Mutating a minibinder against a PadR family regulator

A tyrosine near the start of a helix marked this site on a DNA-binding PadR family transcriptional regulator from Pseudoduganella lurida. Nearby lay a proline and another tyrosine, with lysines, arginines and a patch of valines farther out.

Target sequence: MFHGLKKHGCHMHEHHHPRGGGGRPARMFDAGAMRYVALQLIAEKPRHGYEIIKELEGRVGGGYAPSPGAIYPLLAMLADMGHVSIASDGNKKLHSITPEGQAFLDENRQMVEALMARLGEGGGAGRGHGRDDLRAVMHGLKEAVVEKARDREAPEGRREQIAAILRRAEEEIRKLA

Starting 65-residue minibinder: SFEEIKEEMKRKLEALKEKGGSSYGKEDLIDVASEVFDEAVDQGLSDEELEILEDLFFYAELDFN

The predicted pose of the binder on its target:
């Protein structure tokens, strides 16, 4: 078994000492790693830009959701590099992998496989740039609210349950010094 | 422009509501989002403007049954 010997991984002890932030790694991947993940999703089938966001959110179970401002520049970069082709599909753009993009994935297969496996586990090893933590948590919360509020099989009172949870969270946040 | 895109999003979401009811689903909403965000990026909207559009879309999603 290899050890994932990043020159910083082995001796670095993240002080997971959460003082108000940083619980679950809300941010799974930095921009470099996200490039591989997005390209792999496009290789699996052609996708629109916003579909890639929703696919990522679904694969990690809602704890992570990149913003359009994070994803769309990556898609443009992949197209500029010749790894993705873009075709009009009505009022949307459909992204498809090119032979060059497939070759890039194949050349980096072990890394791509490791990154994709981390999606299934919901963990984010390649810590992204820290600015995403609260944004990703908020996005996951919004998605959970929509999912549960729109569940047609939910018992009566579901929206009231959600509101009560959110009010308690608001009260706790307001108590922070 | 940001204002034009914002009004277009509202118009597309309202059209979904009017067509109606249970005949639309998550896929229809994702289609609207795809159209809106593709255009927003093409026009060079800022990250703040994209965030405002996401928030508006969130509240619209919440109103759909």
């Amino acid at each position: 078994m290899f050890h994932g010997l990043k020159k910083h991984g082995c001796h670095m002890h993240e002080h997971h000492h959460p003082r108000g932030g940083g619980g679950r790694p809300a941010r799974m991947f930095d921009a470099g790693a996200m490039r591989y993940v997005a390209l792999q999703l496009i290789a699996e089938k052609p996708r629109h830009g916003y579909e890639i966001i929703k696919e990522l959110e679904g694969r990690v179970g809602g704890g992570y959701a990149p913003s359009p401002g994070a994803i769309y520049p990556l898609l443009a970069m992949l197209a500029d590099m010749g790894h993705v082709s873009i075709a009009s599909d009505g009022n949307k753009k459909l992204h498809s992998i090119t032979p060059e993009g497939q070759a890039f994935l194949d050349e980096n297969r072990q890394m791509v496989e490791a990154l994709m496996a981390r999606l299934g586990e919901g963990g984010g090893a390649g810590r992204g740039h820290g600015r995403d933590d609260l944004r990703a948590v908020m996005h996951g919360l919004k998605e959970a609210v929509v999912e549960k509020a729109r569940d047609r099989e939910a018992p009566e009172g579901r929206r009231e349950q959600i509101a009560a949870i959110l009010r308690r969270a608001e009260e706790e946040i307001r108590k922070l010094a | 422009s940001f204002e034009e895109i914002k009004e277009e999003m509202k118009r597309k979401l309202e059209a979904l509501k009017e067509k109606g009811g249970s005949s639309y689903g998550k896929e229809d909403l994702i289609d609207v989002a795809s159209e809106v965000f593709d255009e927003a990026v093409d026009q060079g909207l800022s990250d703040e403007e994209l965030e405002i559009l996401e928030d508006l879309f969130f509240y619209a999603e919440l109103d759909f049954n």

That tyrosine, target Y50, lay against binder helix 2, which also reached target P68, Y72, K92 and K93. Binder helix 3 ran from target P68 to the helix bearing K142, V145 and V146. All structures and binding outcomes here were computed predictions, and none was measured. Each variant was made from, and compared with, the best design so far, called the template. Mutations always refer to the binder.

1. In D42Q/E61D/F64W, the original D42 formed a salt bridge with target K93, E61 lay on target V146 near the like-charged E143, and F64 had a backbone hydrogen bond to target R150. The variant ranked lower. D61 paired with R150, but Q42 only grazed K93 and W64 hardly reached target R152. The new salt bridge apparently did not repay those losses.

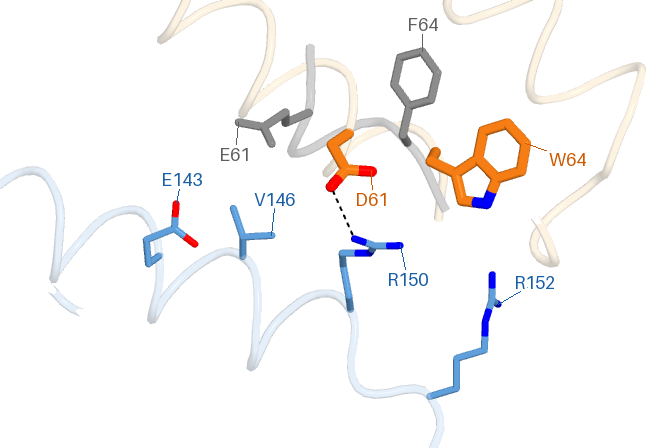
E61D and F64W beside target E143, V146, R150 and R152, with old side chains gray, new ones orange and target residues blue. Here and below, any dashes link polar atoms that lie close in one sampled model; the discussion ignores those that don't recur across predictions.

2. F37K/E51L/E54D replaced a ring lying on target Y50, P68 and Y72, a glutamate with no steady partner, and another resting on P68. This was predicted to bind far more weakly, and it could not be placed reliably. Putting a charge into that nonpolar patch was a plausible cause.

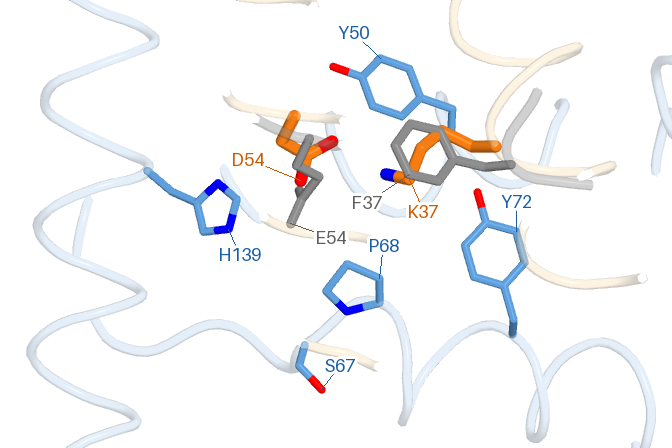
F37K and E54D with target Y50, P68, Y72 and H139.

3. F37K/L50V/E61L combined the same lysine with mutations at L50, which touched target P68, and E61, which touched target V146. It ranked far lower, again without a dependable binding mode. Suspicion fell on the shared F37K, although neither variant isolated it.

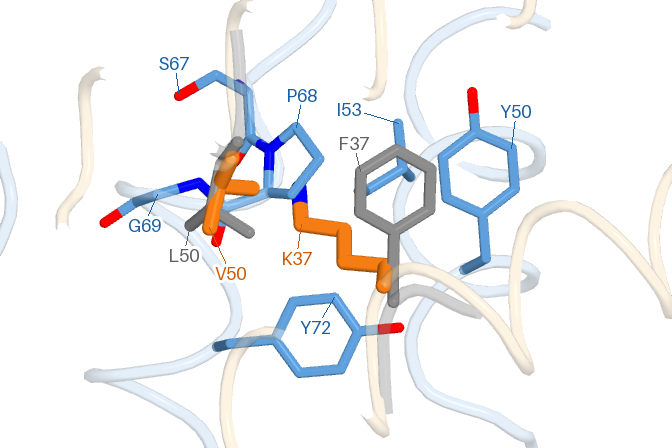
F37K and L50V laid onto the template's pose, near target Y50, P68, G69 and Y72.

4. E35A/D42M/F58Y altered the packing of E35 on target N91 and K92, the salt bridge from D42 to target K93, and the ring against target K142 and V146. The set was computed to be unfavorable. Its placement was uncertain, so contacts could not show whether the lost acids or the added hydroxyl mattered.

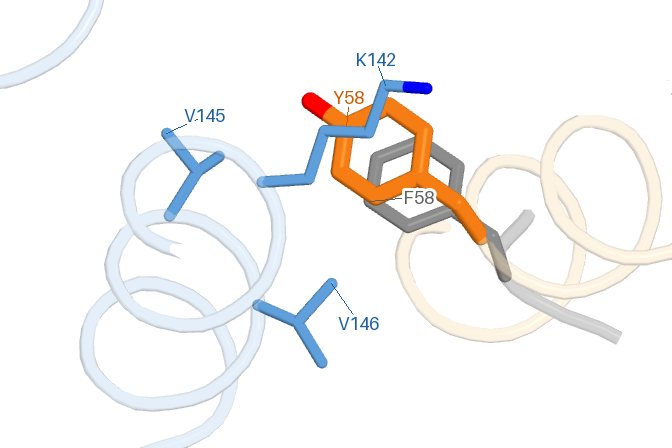
F58Y with target K142, V145 and V146.

5. G21S/S34N/V41F changed a loop glycine with no steady contact, a serine against target K92 and a valine against target Y72. The variant was predicted to bind more tightly and became the template. N34 lay against target H48, Y50 and K92 and hydrogen-bonded to the target backbone at G49, Y50 and E51. F41 spread over target Y72, P73 and A76. S21 gained a backbone hydrogen bond to target R152, while F64 lost its bond to target R150. An amide suits the exposed backbone at a helix start, and a ring covers more nonpolar surface than valine, so both may have contributed.

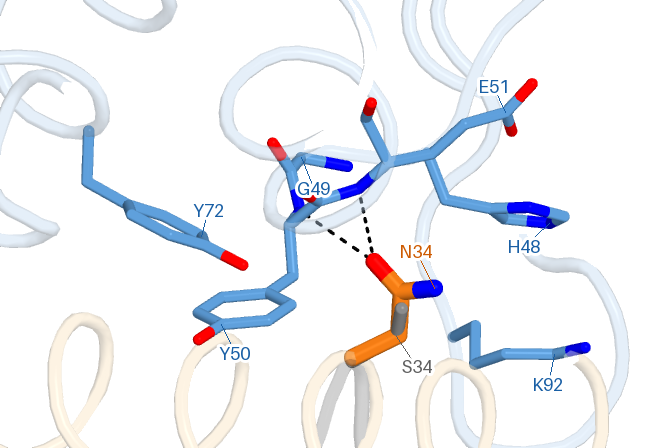
S34N among target H48, G49, Y50, E51 and K92.

6. Before F37L/F57Y/L62I, F37 sat on target Y50, P68 and Y72, F57 only brushed Y50, and L62 met target V146 and made a backbone hydrogen bond to target R159. This variant ranked higher, and all its mutations were carried forward. L37 kept the same partners, Y57 settled against target Y50 and K54, and I62 added target V145. Binder E54 now leaned on Y50 and D63 paired with R159, although binder K26 came near K54. Binder D38 lost its hydrogen bond to Y72, and F58 left V146. Fuller packing around Y50 and the valines probably outweighed these costs.

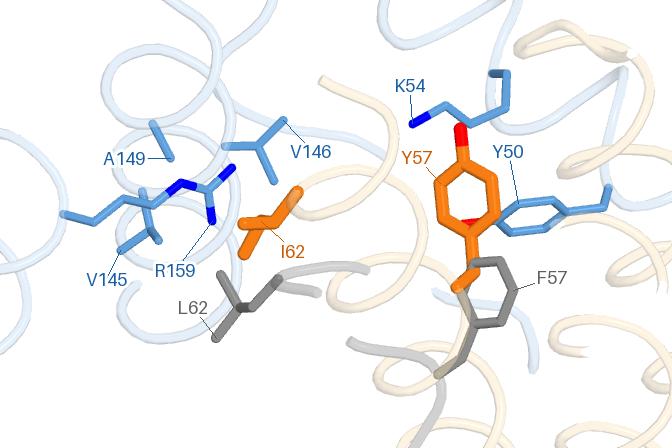
L62I and F57Y with target Y50, K54, V145, V146 and R159.

7. A33V/F58N/Y59M involved an alanine against target Y50, a ring now on target H139 and K142, and a tyrosine without a steady partner. It was expected to be a much weaker binder, and no trustworthy complex emerged. Crowding at position 33 and loss of the ring at 58 were both possible causes.

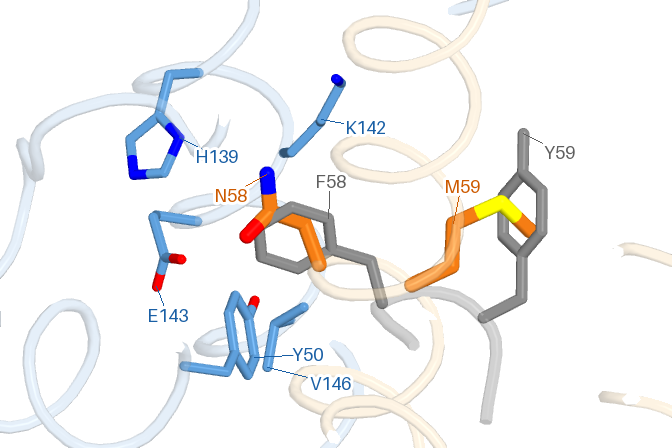
F58N and Y59M laid onto the template's pose, near target H139, K142, E143 and V146.

8. In K26E/A33V/N65Q, the old K26 sat near the like-charged target K54, A33 touched target Y50, and N65 hydrogen-bonded to target R150, with a backbone bond to R152. The result was computed to be strongly unfavorable. E26 paired with K54 and V33 stayed on Y50, but Q65 kept only the R152 bond. Binder N34 lost its bond to target E51, Y57 left K54, and D63 parted from target R159. The bulkier valine may have disturbed the fit around Y50.

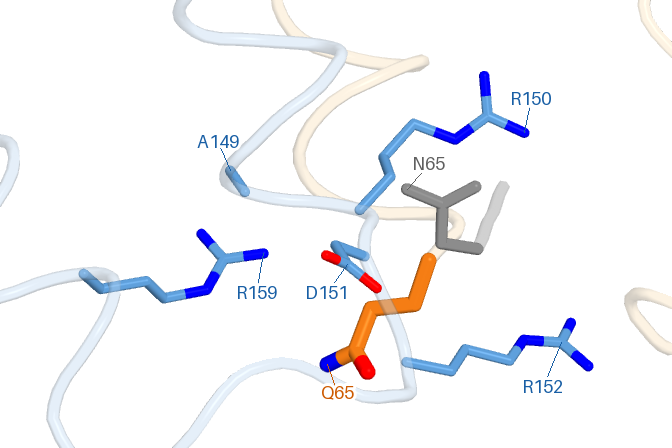
N65Q with target A149, R150, R152 and R159.

9. K26E/V36T/Y59M reversed the same charge near target K54 and changed two residues lacking steady target contacts. The combination was predicted to be harmless but no better, so the template stayed. E26 paired with K54, binder E54 bonded to target H139, and F58 regained target V146. Losing the links from N34 to target E51 and from D63 to target R159 may have offset this.

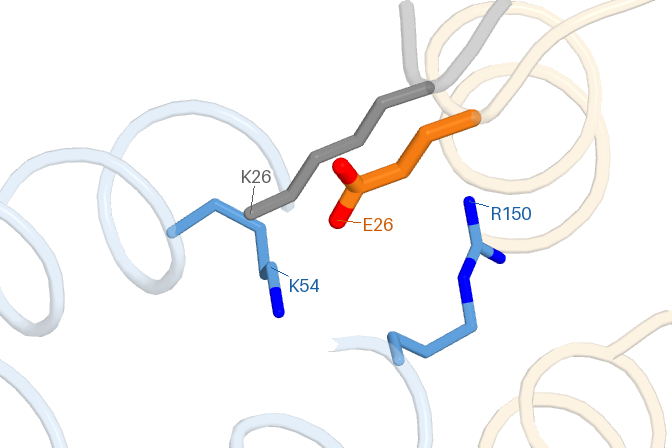
K26E with target K54 and R150.

10. K26E/F58N/N65Q changed the lysine near target K54, the ring on target H139 and K142, and the asparagine bonded to target R150 and R152. It ranked far below the template. The binder shifted, leaving E26 without a partner, N58 just brushing target Y50 and Q65 grazing target A149 and R150. Y57 and E61 also came off target K54 and V146, respectively. The F58 ring had probably helped to seat helix 3.

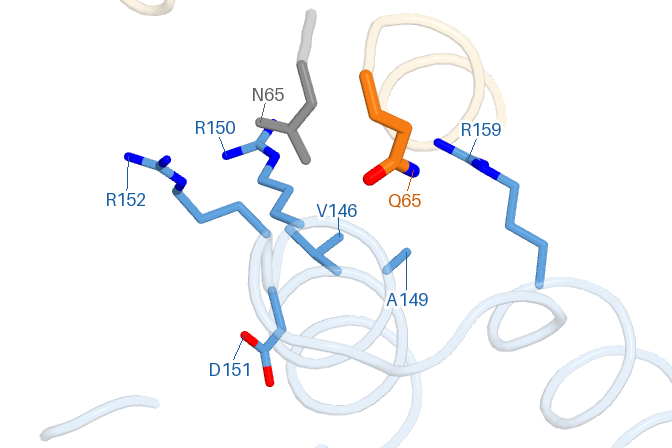
N65Q with target V146, A149, R150 and R152.

11. K26E/Y59M/N65Q joined the mutations near target K54 and R150 with one at the noncontacting Y59. The ranking was essentially unchanged, and the template was kept. E26 formed salt bridges with K54 and R150, perhaps compensating for Q65, which only skimmed target R152 and R159. Since K26E and N65Q were tolerated together here, A33V and F58N became the likely causes of the drops in variants 8 and 10.

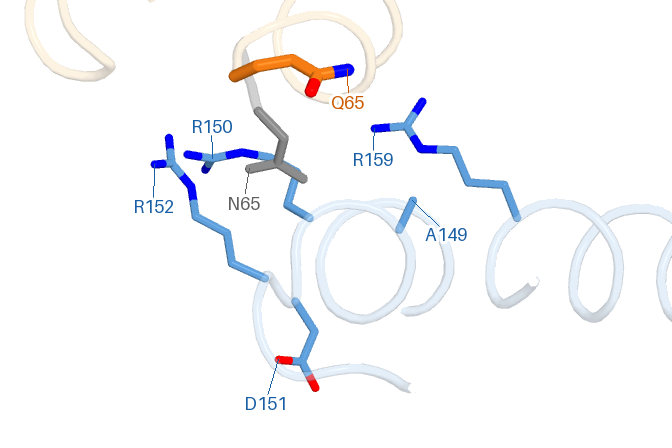
N65Q beside target R150, D151, R152 and R159.

12. In K12M/K26E/E35D, K12 had no steady contact, K26 was near target K54, and E35 lay along target N91 and K92. Weaker binding was predicted. M12 made no lasting contact, E26 scarcely reached K54, and D35 hydrogen-bonded to N91 but left K92. The shorter acid may have fitted this edge less well.

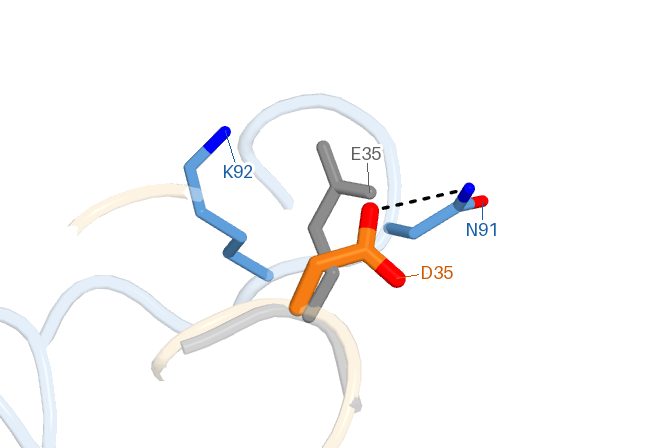
E35D with target N91 and K92.

13. I30E/D31N/E35D changed an isoleucine against target K54, an aspartate paired with target K92, and the glutamate on target N91 and K92. Together they were predicted to be very harmful. D35 kept both partners this time, but E30 and N31 hardly touched their lysines, and binder L37 came off target P68. Lost nonpolar packing and the broken salt bridge were the likely costs, and an acid at 30 did not by itself secure a pairing with K54.

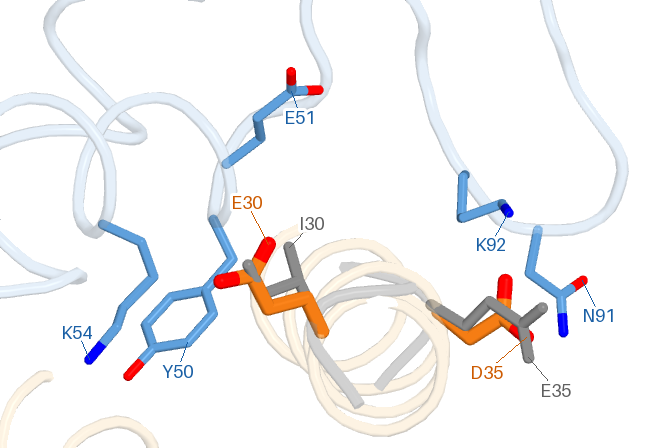
E35D and I30E with target Y50, K54, N91 and K92.

14. Before D47E/D55F/N65Q, D47 grazed target G69, D55 paired with target K142, and N65 bonded to target R150 and R152. The variant ranked about level with the template and was not adopted. E47 rested on G69, F55 on target M138 and binder E51 on target S67, while Q65 made only glancing contacts. New packing seemed to balance the lost polar interactions.

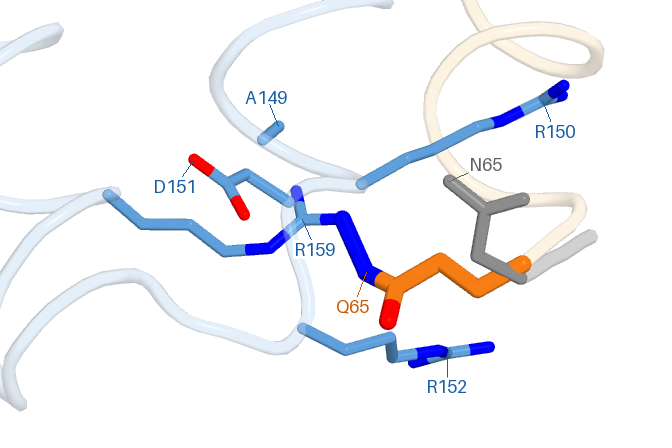
N65Q near target A149, R150 and R159.

15. E35W/E61D/D63L replaced the acids lying on target N91 and K92, resting on target V146 and pairing with target R159, respectively. A far weaker binder was expected from the result. The complex was too uncertain to assign a cause, though bulk at 35 and lost charge on a basic surface were candidates.

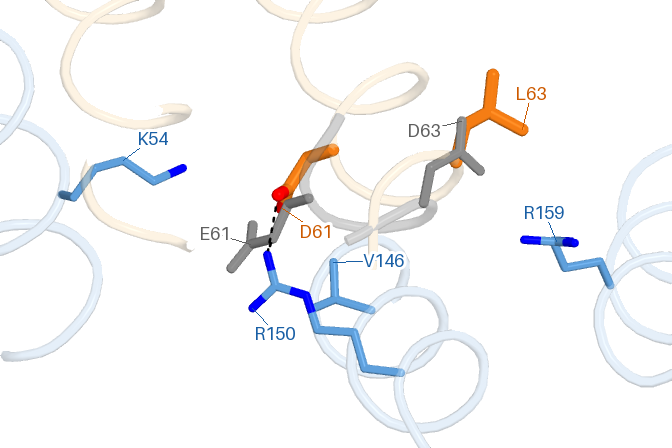
E61D and D63L with target K54, V146, R150 and R159.

16. In D38E/E54R/D55E, D38 had bonded to the backbone of target K93, E54 had bonded to target Y50 and touched P68, and D55 had paired with target K142. The variant ranked much lower. E38 lay on target Y72 and K93 without the backbone bond, R54 traded the Y50 bond for a salt bridge to target E57, and E55 lost contact. Binder I30 and L37 left target K54 and P68, respectively. New salt bridges, including binder E61 with K54, apparently could not replace the original fit.

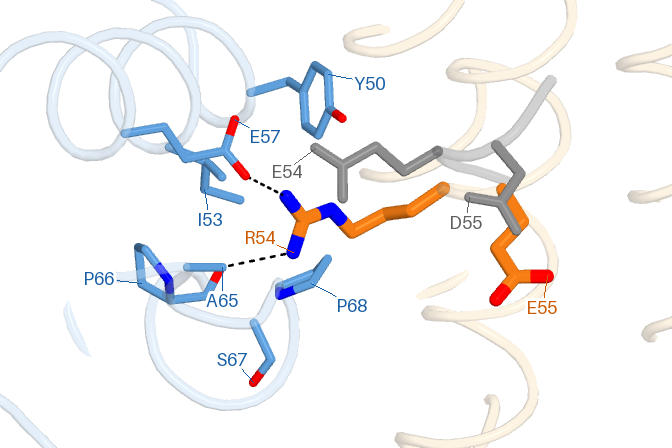
E54R and D55E with target Y50, E57 and P68.

17. K26F/E35Y/N65E changed the lysine near target K54, the glutamate on target N91 and K92, and the asparagine bonded to target R150 and R152. It was computed to be unfavorable. F26 and E65 found no steady partners, and Y35 touched only N91. Those losses probably outweighed a new salt bridge from binder E61 to K54, and binder E54 also drew near the like-charged target E57.

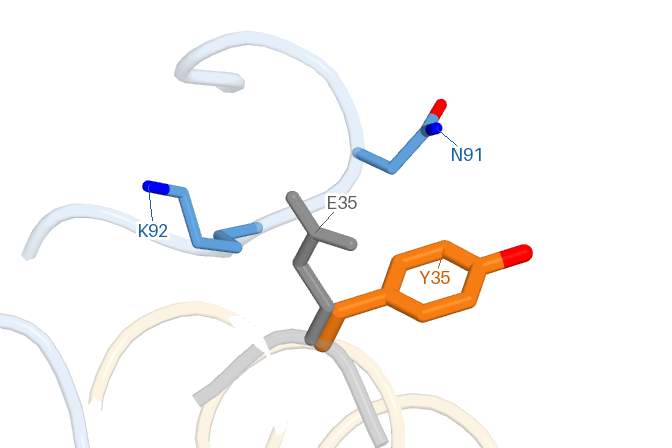
E35Y with target N91 and K92.

The best design was variant 6, which carried G21S/S34N/F37L/V41F/F57Y/L62I and ranked far above the start, with a confidently predicted interface.

Final sequence: SFEEIKEEMKRKLEALKEKGSSSYGKEDLIDVANEVLDEAFDQGLSDEELEILEDLYFYAEIDFN

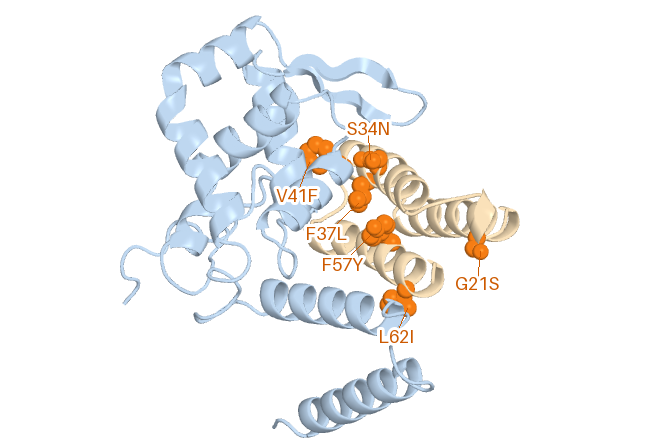
The final complex, with the target pale blue, the binder pale orange and side chains that differ from the start as orange spheres.

The predictions favored a nonpolar core over target Y50, P68 and Y72. On the binder this meant a small alanine at 33, leucines at 37 and 50, and aromatic rings at 41 and 57. Isoleucine at 30 lay on target K54, phenylalanine at 58 on target H139 and K142, and isoleucine at 62 on the target valines. Since mutations came in groups, these individual preferences remained inferences.

Around that core, the favored design had polar side chains of suitable reach: N34 for the backbone of target G49 to E51, D38 for the backbone of target K93, E54 for target Y50, and E35 along target N91 and K92. Binder D31, D42 and D63 paired with target K92, K93 and R159, respectively. Binder positions 26, 36, 47, 55, 59 and 65 tolerated some change. The predictions argued against lysine at 37, extra bulk at 33, a small polar residue at 58, replacing E35, and giving up established packing or hydrogen bonds for an extra salt bridge.